Side-chain changes in a nanobody against a Shewanellaceae transcriptional antiterminator

The target is a transcriptional antiterminator from Shewanellaceae, or possibly one domain of it: MMTPYQPISCSLYDQIELACIKGKTIKIELLDGSEITAVPKTTETHSDKNEYLVLTNAEQEVSIRLDLIAMLHFCL

The starting binder is this nanobody (VHH): QVQLVESGGALVQPGGSLRLSCAASGFTVSRNLMRWYRQAPGKEREWVAGMYPGGDYTSYEDSVKGRFTISRDDARNTVYLQMNSLKPEDTAVYYCNVFIGRDYWGQGTQVTVSS

Folding the sequences together gives this model.
Amino acid sequence: MMTPYQPISCSLYDQIELACIKGKTIKIELLDGSEITAVPKTTETHSDKNEYLVLTNAEQEVSIRLDLIAMLHFCL
Amino acid sequence: QVQLVESGGALVQPGGSLRLSCAASGFTVSRNLMRWYRQAPGKEREWVAGMYPGGDYTSYEDSVKGRFTISRDDARNTVYLQMNSLKPEDTAVYYCNVFIGRDYWGQGTQVTVSS
């Protein structure tokens, strides 16, 4: 069963933008409780019209749809 | 091909002002997150300022807040860093950055603040 779409809060959206601007390693908690540690780079709108967070980890690019993000952890 | 060319670096006295330019080609600055970094001798490159597309969201490193302003000219496809109240600790090579699948950097421009 697919996870229902949930609108991203304005506060979380602002945090995502700030994280991308600073470009430091952060932890990203997803709606399913899993975590990704990576460097946020920018956001993009893809051909499906959804907005994605573009990250890098060890020079590999990963894109995560914004509505799957639960929380950002700005560690130190 | 993505290219960034910084210019405007100079030797200035403490308290002086300087405006850096980052001329971009191969992409549109207004559609991308644009950043300034700097690297002082013997130190790692550090983030200074950033501007998100649309120009409504900007952020600055704490030591430059209130003194530095990032801006852009969409017609010239150029990003600026206005630096006021310059201090000796602002001495560094300043780099413009964009990420499009990978990081792109310019060659940098030297700013020296010396009494």

The site combines a helical stretch of the target (D14, E17, L18, C20, I21, K22), the loop residue G23, and neighbouring strands carrying K41 to E44, V54, T56 and E61. Numbering runs sequentially along each chain, with no antibody scheme. All structures and binding changes here are computed predictions, unconfirmed by measurement.

At the start, binder residues L33, W47, Y52, Y57 and S59 gather around target I21. Binder R35 hydrogen bonds to the target backbone, while binder F99 and D103 meet target K41.

The first variant carries F99E, and its predicted engagement of the target wanes sharply. F99, in CDR3, lies against target K41 and T56, and with glutamate there is no reliable bound pose. An acid beside a lysine looks attractive, but the ring probably covers the hydrocarbon part of that lysine, which a carboxylate does poorly.

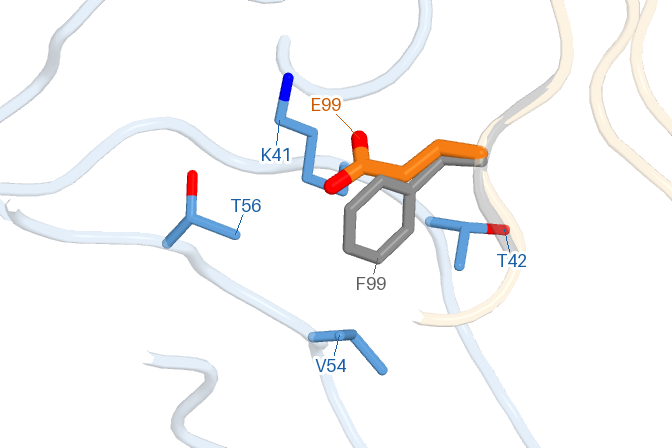
F99E laid onto the earlier pose near target K41 and T56, with the old side chain gray, the new one orange and target residues blue. Each close-up shows one of several predicted models, with close polar atoms joined by dashes; the discussion ignores those that don't recur across predictions.

In this binder, G50E greatly reduces predicted binding. G50, in CDR2, only grazes target I21, and the variant has no convincing placement. Glycine may be leaving room that the isoleucine needs.

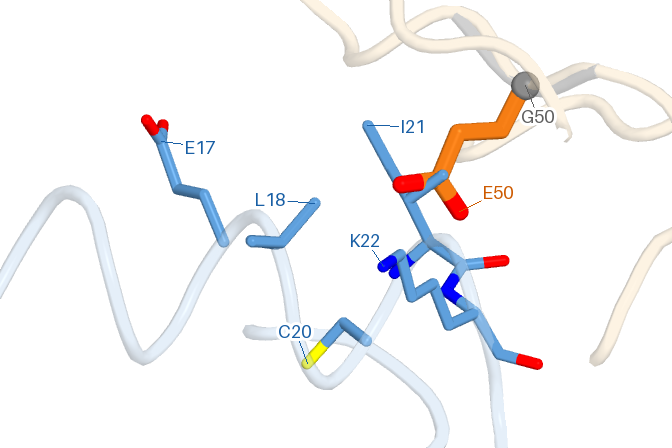
G50E laid onto the earlier pose, beside target C20, I21 and K22.

Combining R35M, Y52H, Y57N and T58F severely weakens modelled binding to the target. R35, in CDR1, hydrogen bonds to the backbone of target C20, I21 and K41, which a methionine side chain cannot do. In CDR2, both tyrosines cover target E17 and I21, while T58 hardly reaches I21. No dependable pose remains, and the blame cannot be assigned to any one change.

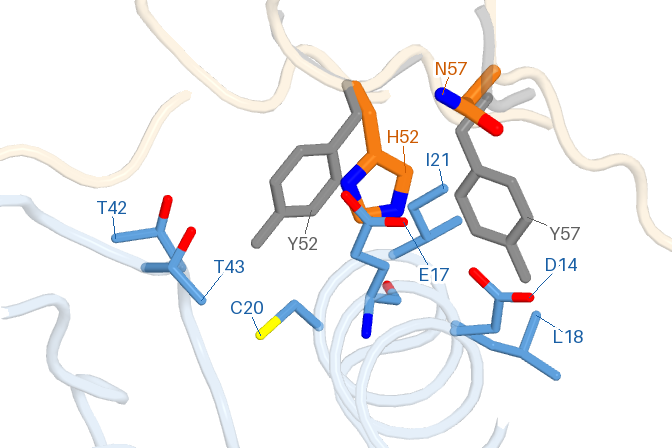
Y52H and Y57N laid onto the earlier pose, near target E17, L18, I21 and T43.

As far as binding the target goes, the set L33A, Y52F, Y57M and G101R is predicted to be beneficial. In CDR1, A33 gives up the leucine's contact with target C20 and I21. F52 loses the hydrogen bonds to target T43 but rests on E17, C20 and I21. The flexible M57 keeps the tyrosine's partners and adds target D14, while binder S59 eases off target I21.

In CDR3, where glycine only brushed target E61, R101 forms salt bridges with both E44 and E61. That charge pairing plausibly helps, although this variant cannot separate the contributions. It becomes the best design so far, and all four changes carry forward.

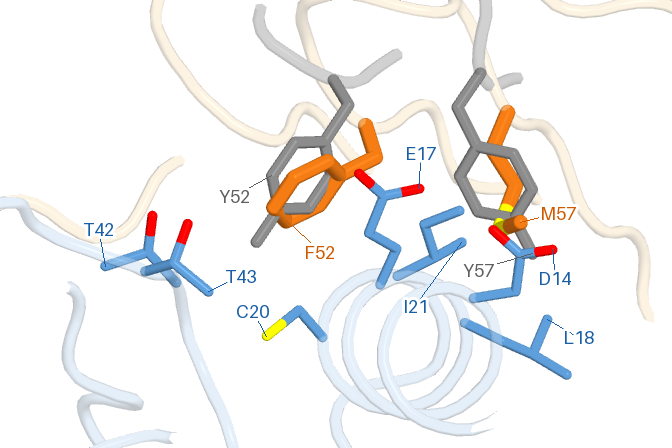
Y52F and Y57M with target D14, E17, C20, I21 and T43.

What A33T, F52Y, M57W and F99I do together, basically, is cut predicted binding drastically. No credible pose survives. Tryptophan may crowd the target helix where M57 fits, and isoleucine lacks the flat face that F99 lays on target K41 and T56, but neither change is isolated here.

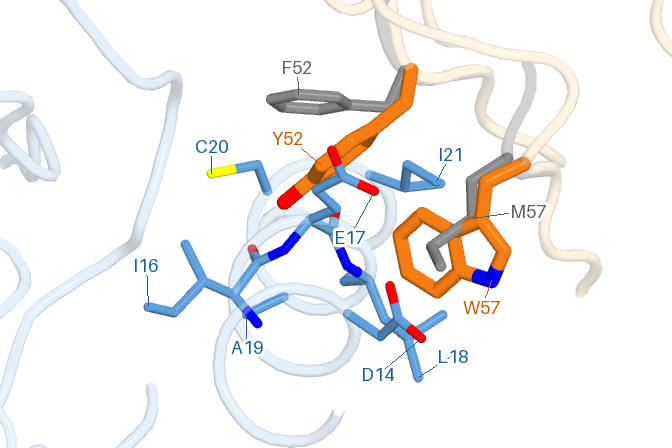
F52Y and M57W laid onto the earlier pose, along target D14, E17, L18 and I21.

Predicted engagement of the target by the A33Q variant falls steeply. A33 just skims target K41, and glutamine leaves the binder without a settled pose. Since the starting design accommodates leucine, size alone is an unlikely explanation. A polar amide may be hard to bury here.

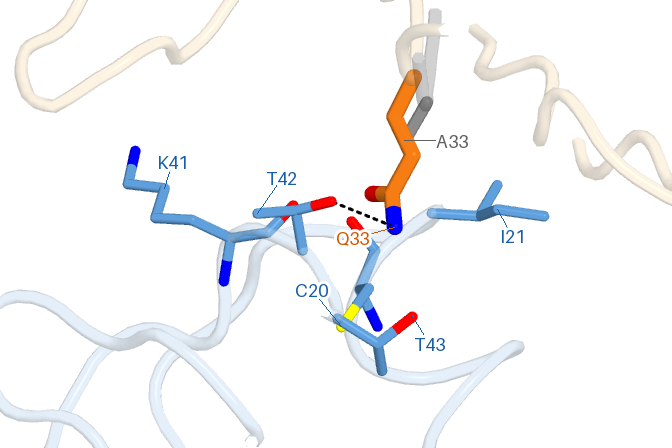
A33Q with target C20, I21 and K41.

In this binder, F99R is expected to reduce binding heavily. The ring against target K41 and T56 is gone, and no trustworthy pose emerges. Repulsion from K41 could contribute, but glutamate also fails here, so losing the aromatic surface is the simpler reading.

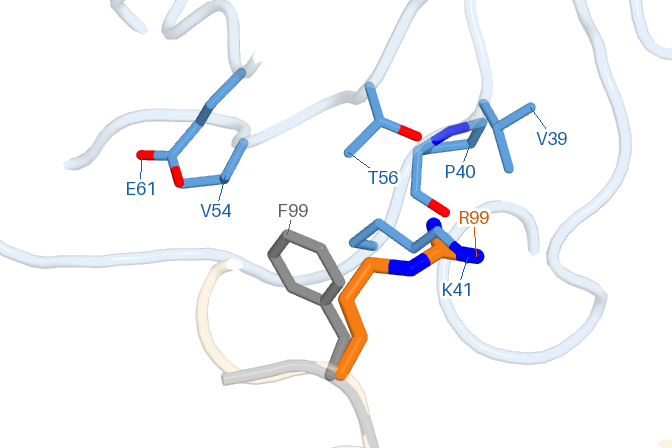
F99R laid onto the earlier pose, near target K41, T56 and E61.

S59Q weakens predicted binding to the target. The CDR2 serine sits at the fringe of target L18, I21 and K22, whereas glutamine presses against L18. A closer contact thus comes with a worse result, and the contacts do not explain why.

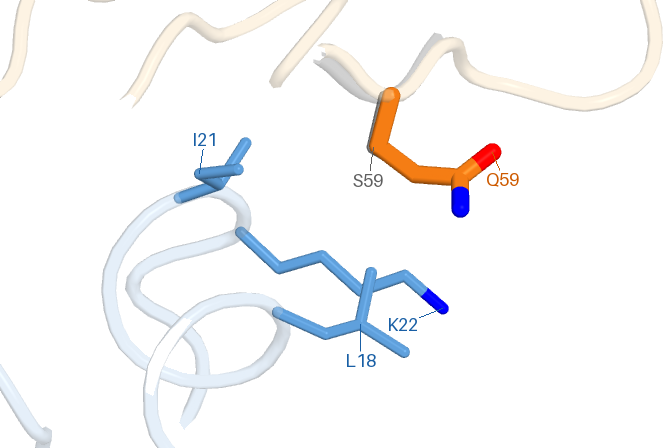
S59Q with target L18, I21 and K22.

For computed binding to the target, R101Y is detrimental. The salt bridges to target E44 and E61 disappear, and tyrosine makes only glancing contact with E61. This single change supports the idea that the acidic patch favors a positive partner, so R101 stays.

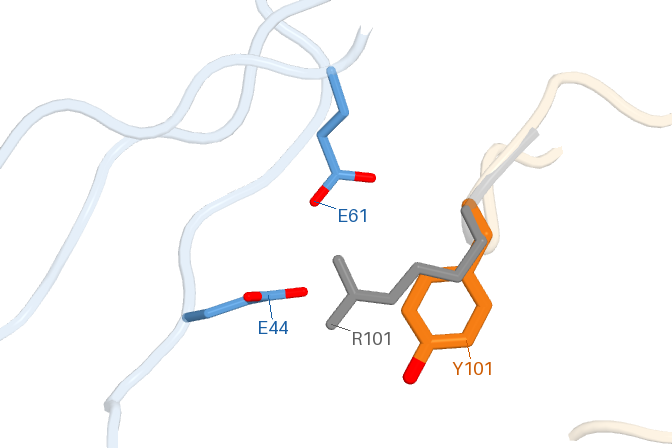
R101Y with target E44 and E61.

What R35Y does, basically, is reduce predicted binding by a wide margin. Arginine leans on target I21 and donates hydrogen bonds to the backbone of C20, I21 and K41, bridging helix and strand. A rigid ring with one hydroxyl probably cannot reproduce that, and the variant finds no reliable pose.

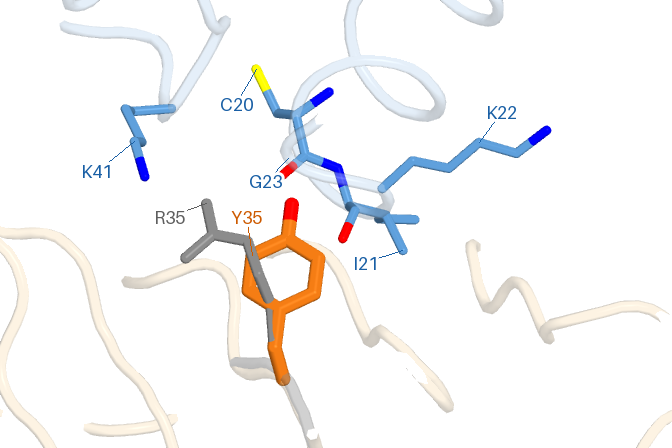
R35Y laid onto the earlier pose, near target C20, I21 and K41.

With R35Y, G50M, S59Y and F99D together, modelled engagement of the target drops sharply. The set removes the arginine's backbone bonds and the ring on target K41, and it enlarges two small residues beside target I21. No clear pose results. R35Y is already very damaging alone, so little can be concluded about the others.

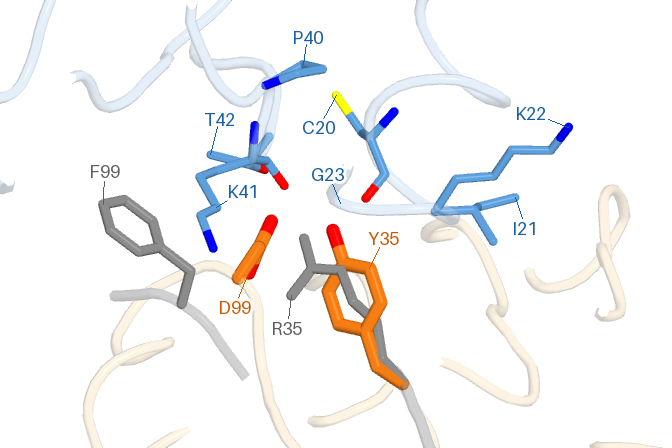
R35Y and F99D laid onto the earlier pose, near target C20, I21 and K41.

In the best design so far, G50E greatly reduces predicted binding, as it does in the starting design. The light touch on target I21 again gives way to an uncertain pose, suggesting that the changes at binder positions 33, 52 and 57 have made no home for glutamate.

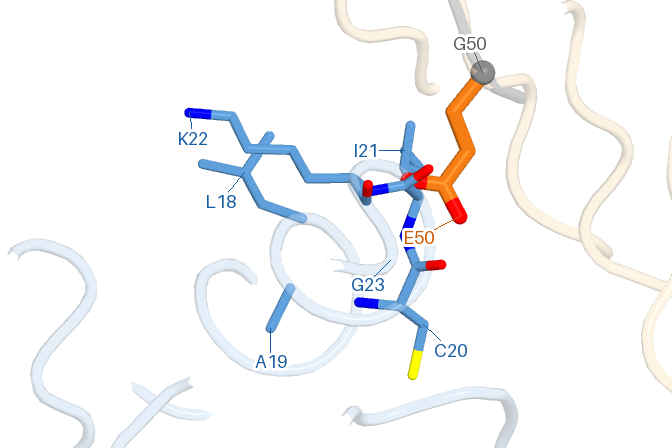
G50E laid onto the earlier pose, among target L18, I21 and K22.

M57G is predicted to weaken binding to the target severely. Methionine stretches across target D14, E17, L18 and I21, and without it the binder has no firm placement. Glycine offers no side chain to cover that surface and may also loosen CDR2.

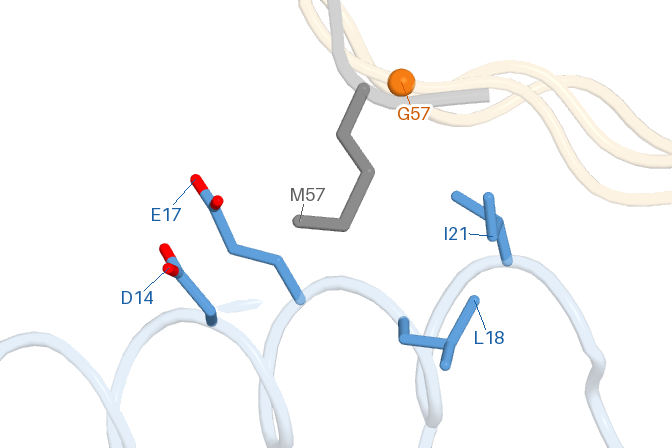
M57G with target D14, E17, L18 and I21.

As far as predicted binding goes, G50S is strongly detrimental. Even this small, neutral side chain next to target I21 leaves no dependable pose. Taken with G50E, this suggests that the position needs either the empty space or the backbone freedom of glycine.

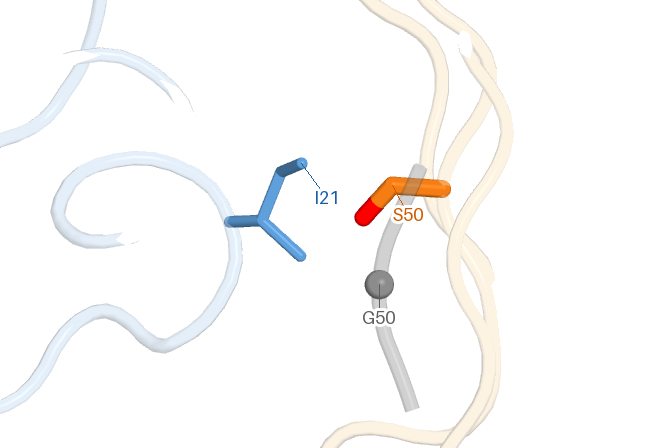
G50S beside target I21.

What F52Y does, basically, is reduce modelled binding. Tyrosine keeps the ring contacts with target E17, C20 and I21 and regains hydrogen bonds to the side chain and backbone of T43. Those bonds may not repay the cost of stripping water from the hydroxyl. Phenylalanine is retained.

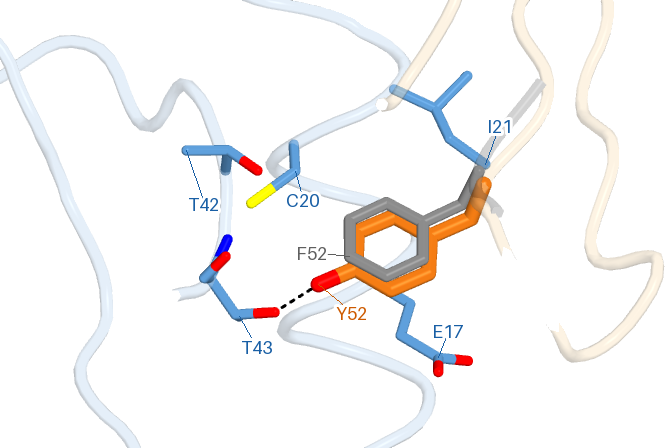
F52Y with target E17, C20, I21 and T43.

Predicted engagement of the target by the F99Y variant intensifies. The ring still lies on target K41 and T56, and its new hydroxyl hydrogen bonds to target E61. Unlike glutamate or arginine, tyrosine keeps the aromatic face while adding a polar group, which likely explains the gain. F99Y joins the best design so far.

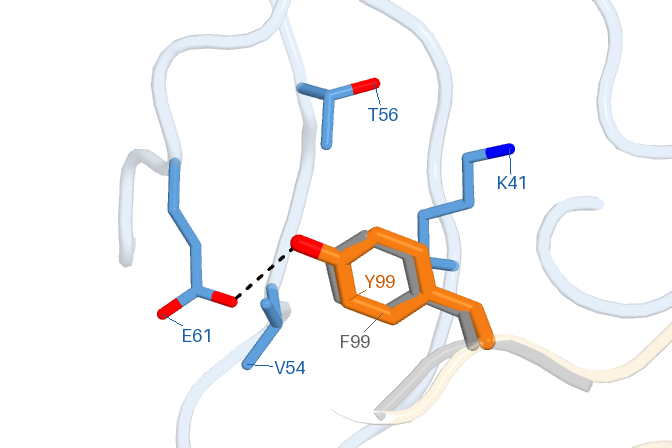
F99Y with target K41, V54, T56 and E61.

In this binder, R35W reduces computed binding dramatically. The backbone bonds to target C20, I21 and K41 are lost, and the nanobody adopts a different pose, with tryptophan against target Q15 and L18. This suggests that R35 helps set the orientation of the whole binder.

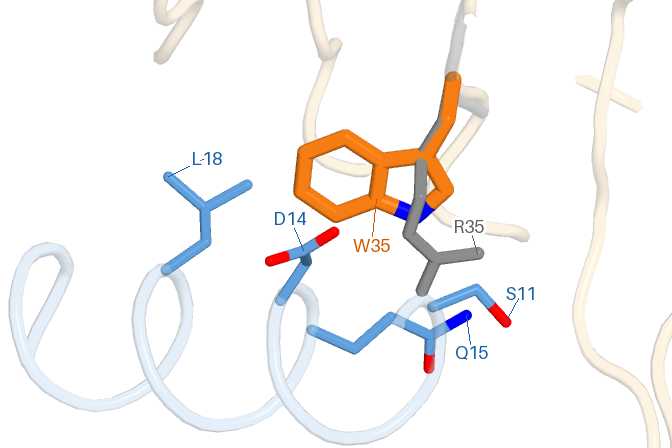
R35W with the old binder laid onto the new pose, near target D14, Q15 and L18.

P53I strengthens predicted binding to the target. The CDR2 proline has no consistent target contact, and isoleucine only just reaches target T42 and T43. So little contact hardly explains the gain, though replacing proline might let the loop settle better. The change carries forward.

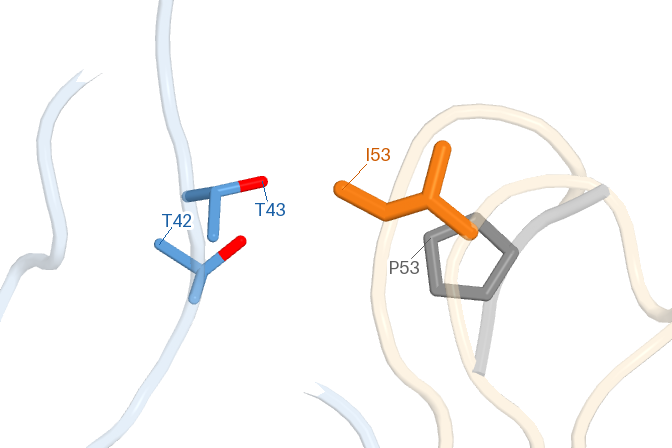
P53I with target T42 and T43.

As for binding the target, the combination F52R, I53Y, Y99F and R101N is predicted to be highly detrimental. R52 gains a salt bridge to target E17 and stays on I21, but loses the ring's contacts with C20 and T43. Y53 makes no lasting contact. F99 lies on target K41, T42, V54 and T56 without the hydrogen bond to E61, and N101 forfeits the bridges to target E44 and E61.

Elsewhere, binder W47 gains contacts with target K22 and K24, and binder S59 with target I21. Binder R35 loses its bond to target I21, and binder M57 leaves target D14. The new contacts apparently fail to offset the losses, and the set is not kept.

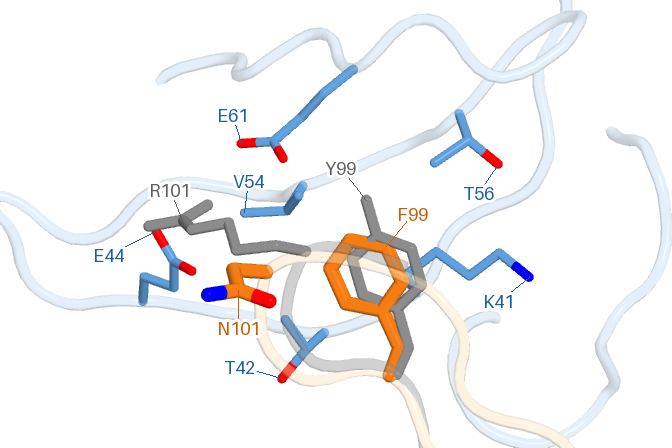
Y99F and R101N with target K41, E44, T56 and E61.

The best design overall carries L33A, Y52F, P53I, Y57M, F99Y and G101R. It has a confidently modelled interface and is predicted to bind far better than the start: QVQLVESGGALVQPGGSLRLSCAASGFTVSRNAMRWYRQAPGKEREWVAGMFIGGDMTSYEDSVKGRFTISRDDARNTVYLQMNSLKPEDTAVYYCNVYIRRDYWGQGTQVTVSS

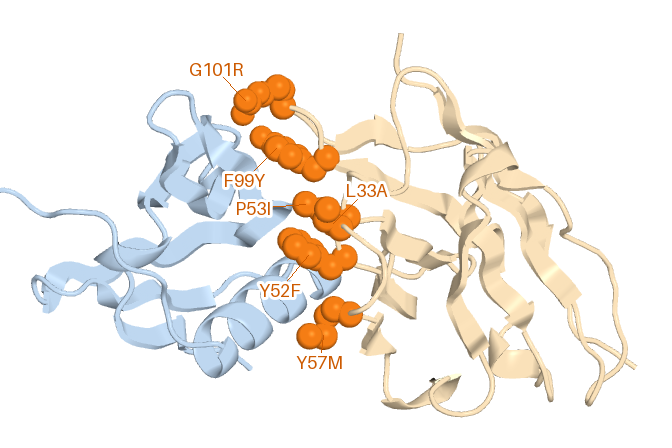
The final complex, with the target pale blue, the binder pale orange and side chains that differ from the start as orange spheres.

Against this target, the predictions favor a binder that surrounds target I21 with hydrophobic side chains: W47 from the framework, phenylalanine rather than tyrosine at 52, and methionine at 57 along the helix. They favor arginine at 35 to hold the target backbone. On the strands, they favor an aromatic ring at binder 99, preferably tyrosine, and matched charges, with binder R101 facing target E44 and E61. Binder D103 pairs with target K41, although neither it nor W47 was varied. Isoleucine is preferred to proline at binder 53, for reasons that remain unclear.

In the binder, the predictions argue against replacing G50, putting glutamine at 33 or 59, an aromatic at 35 or a charge at 99, stripping the side chain from 57, or giving up the positive charge at 101.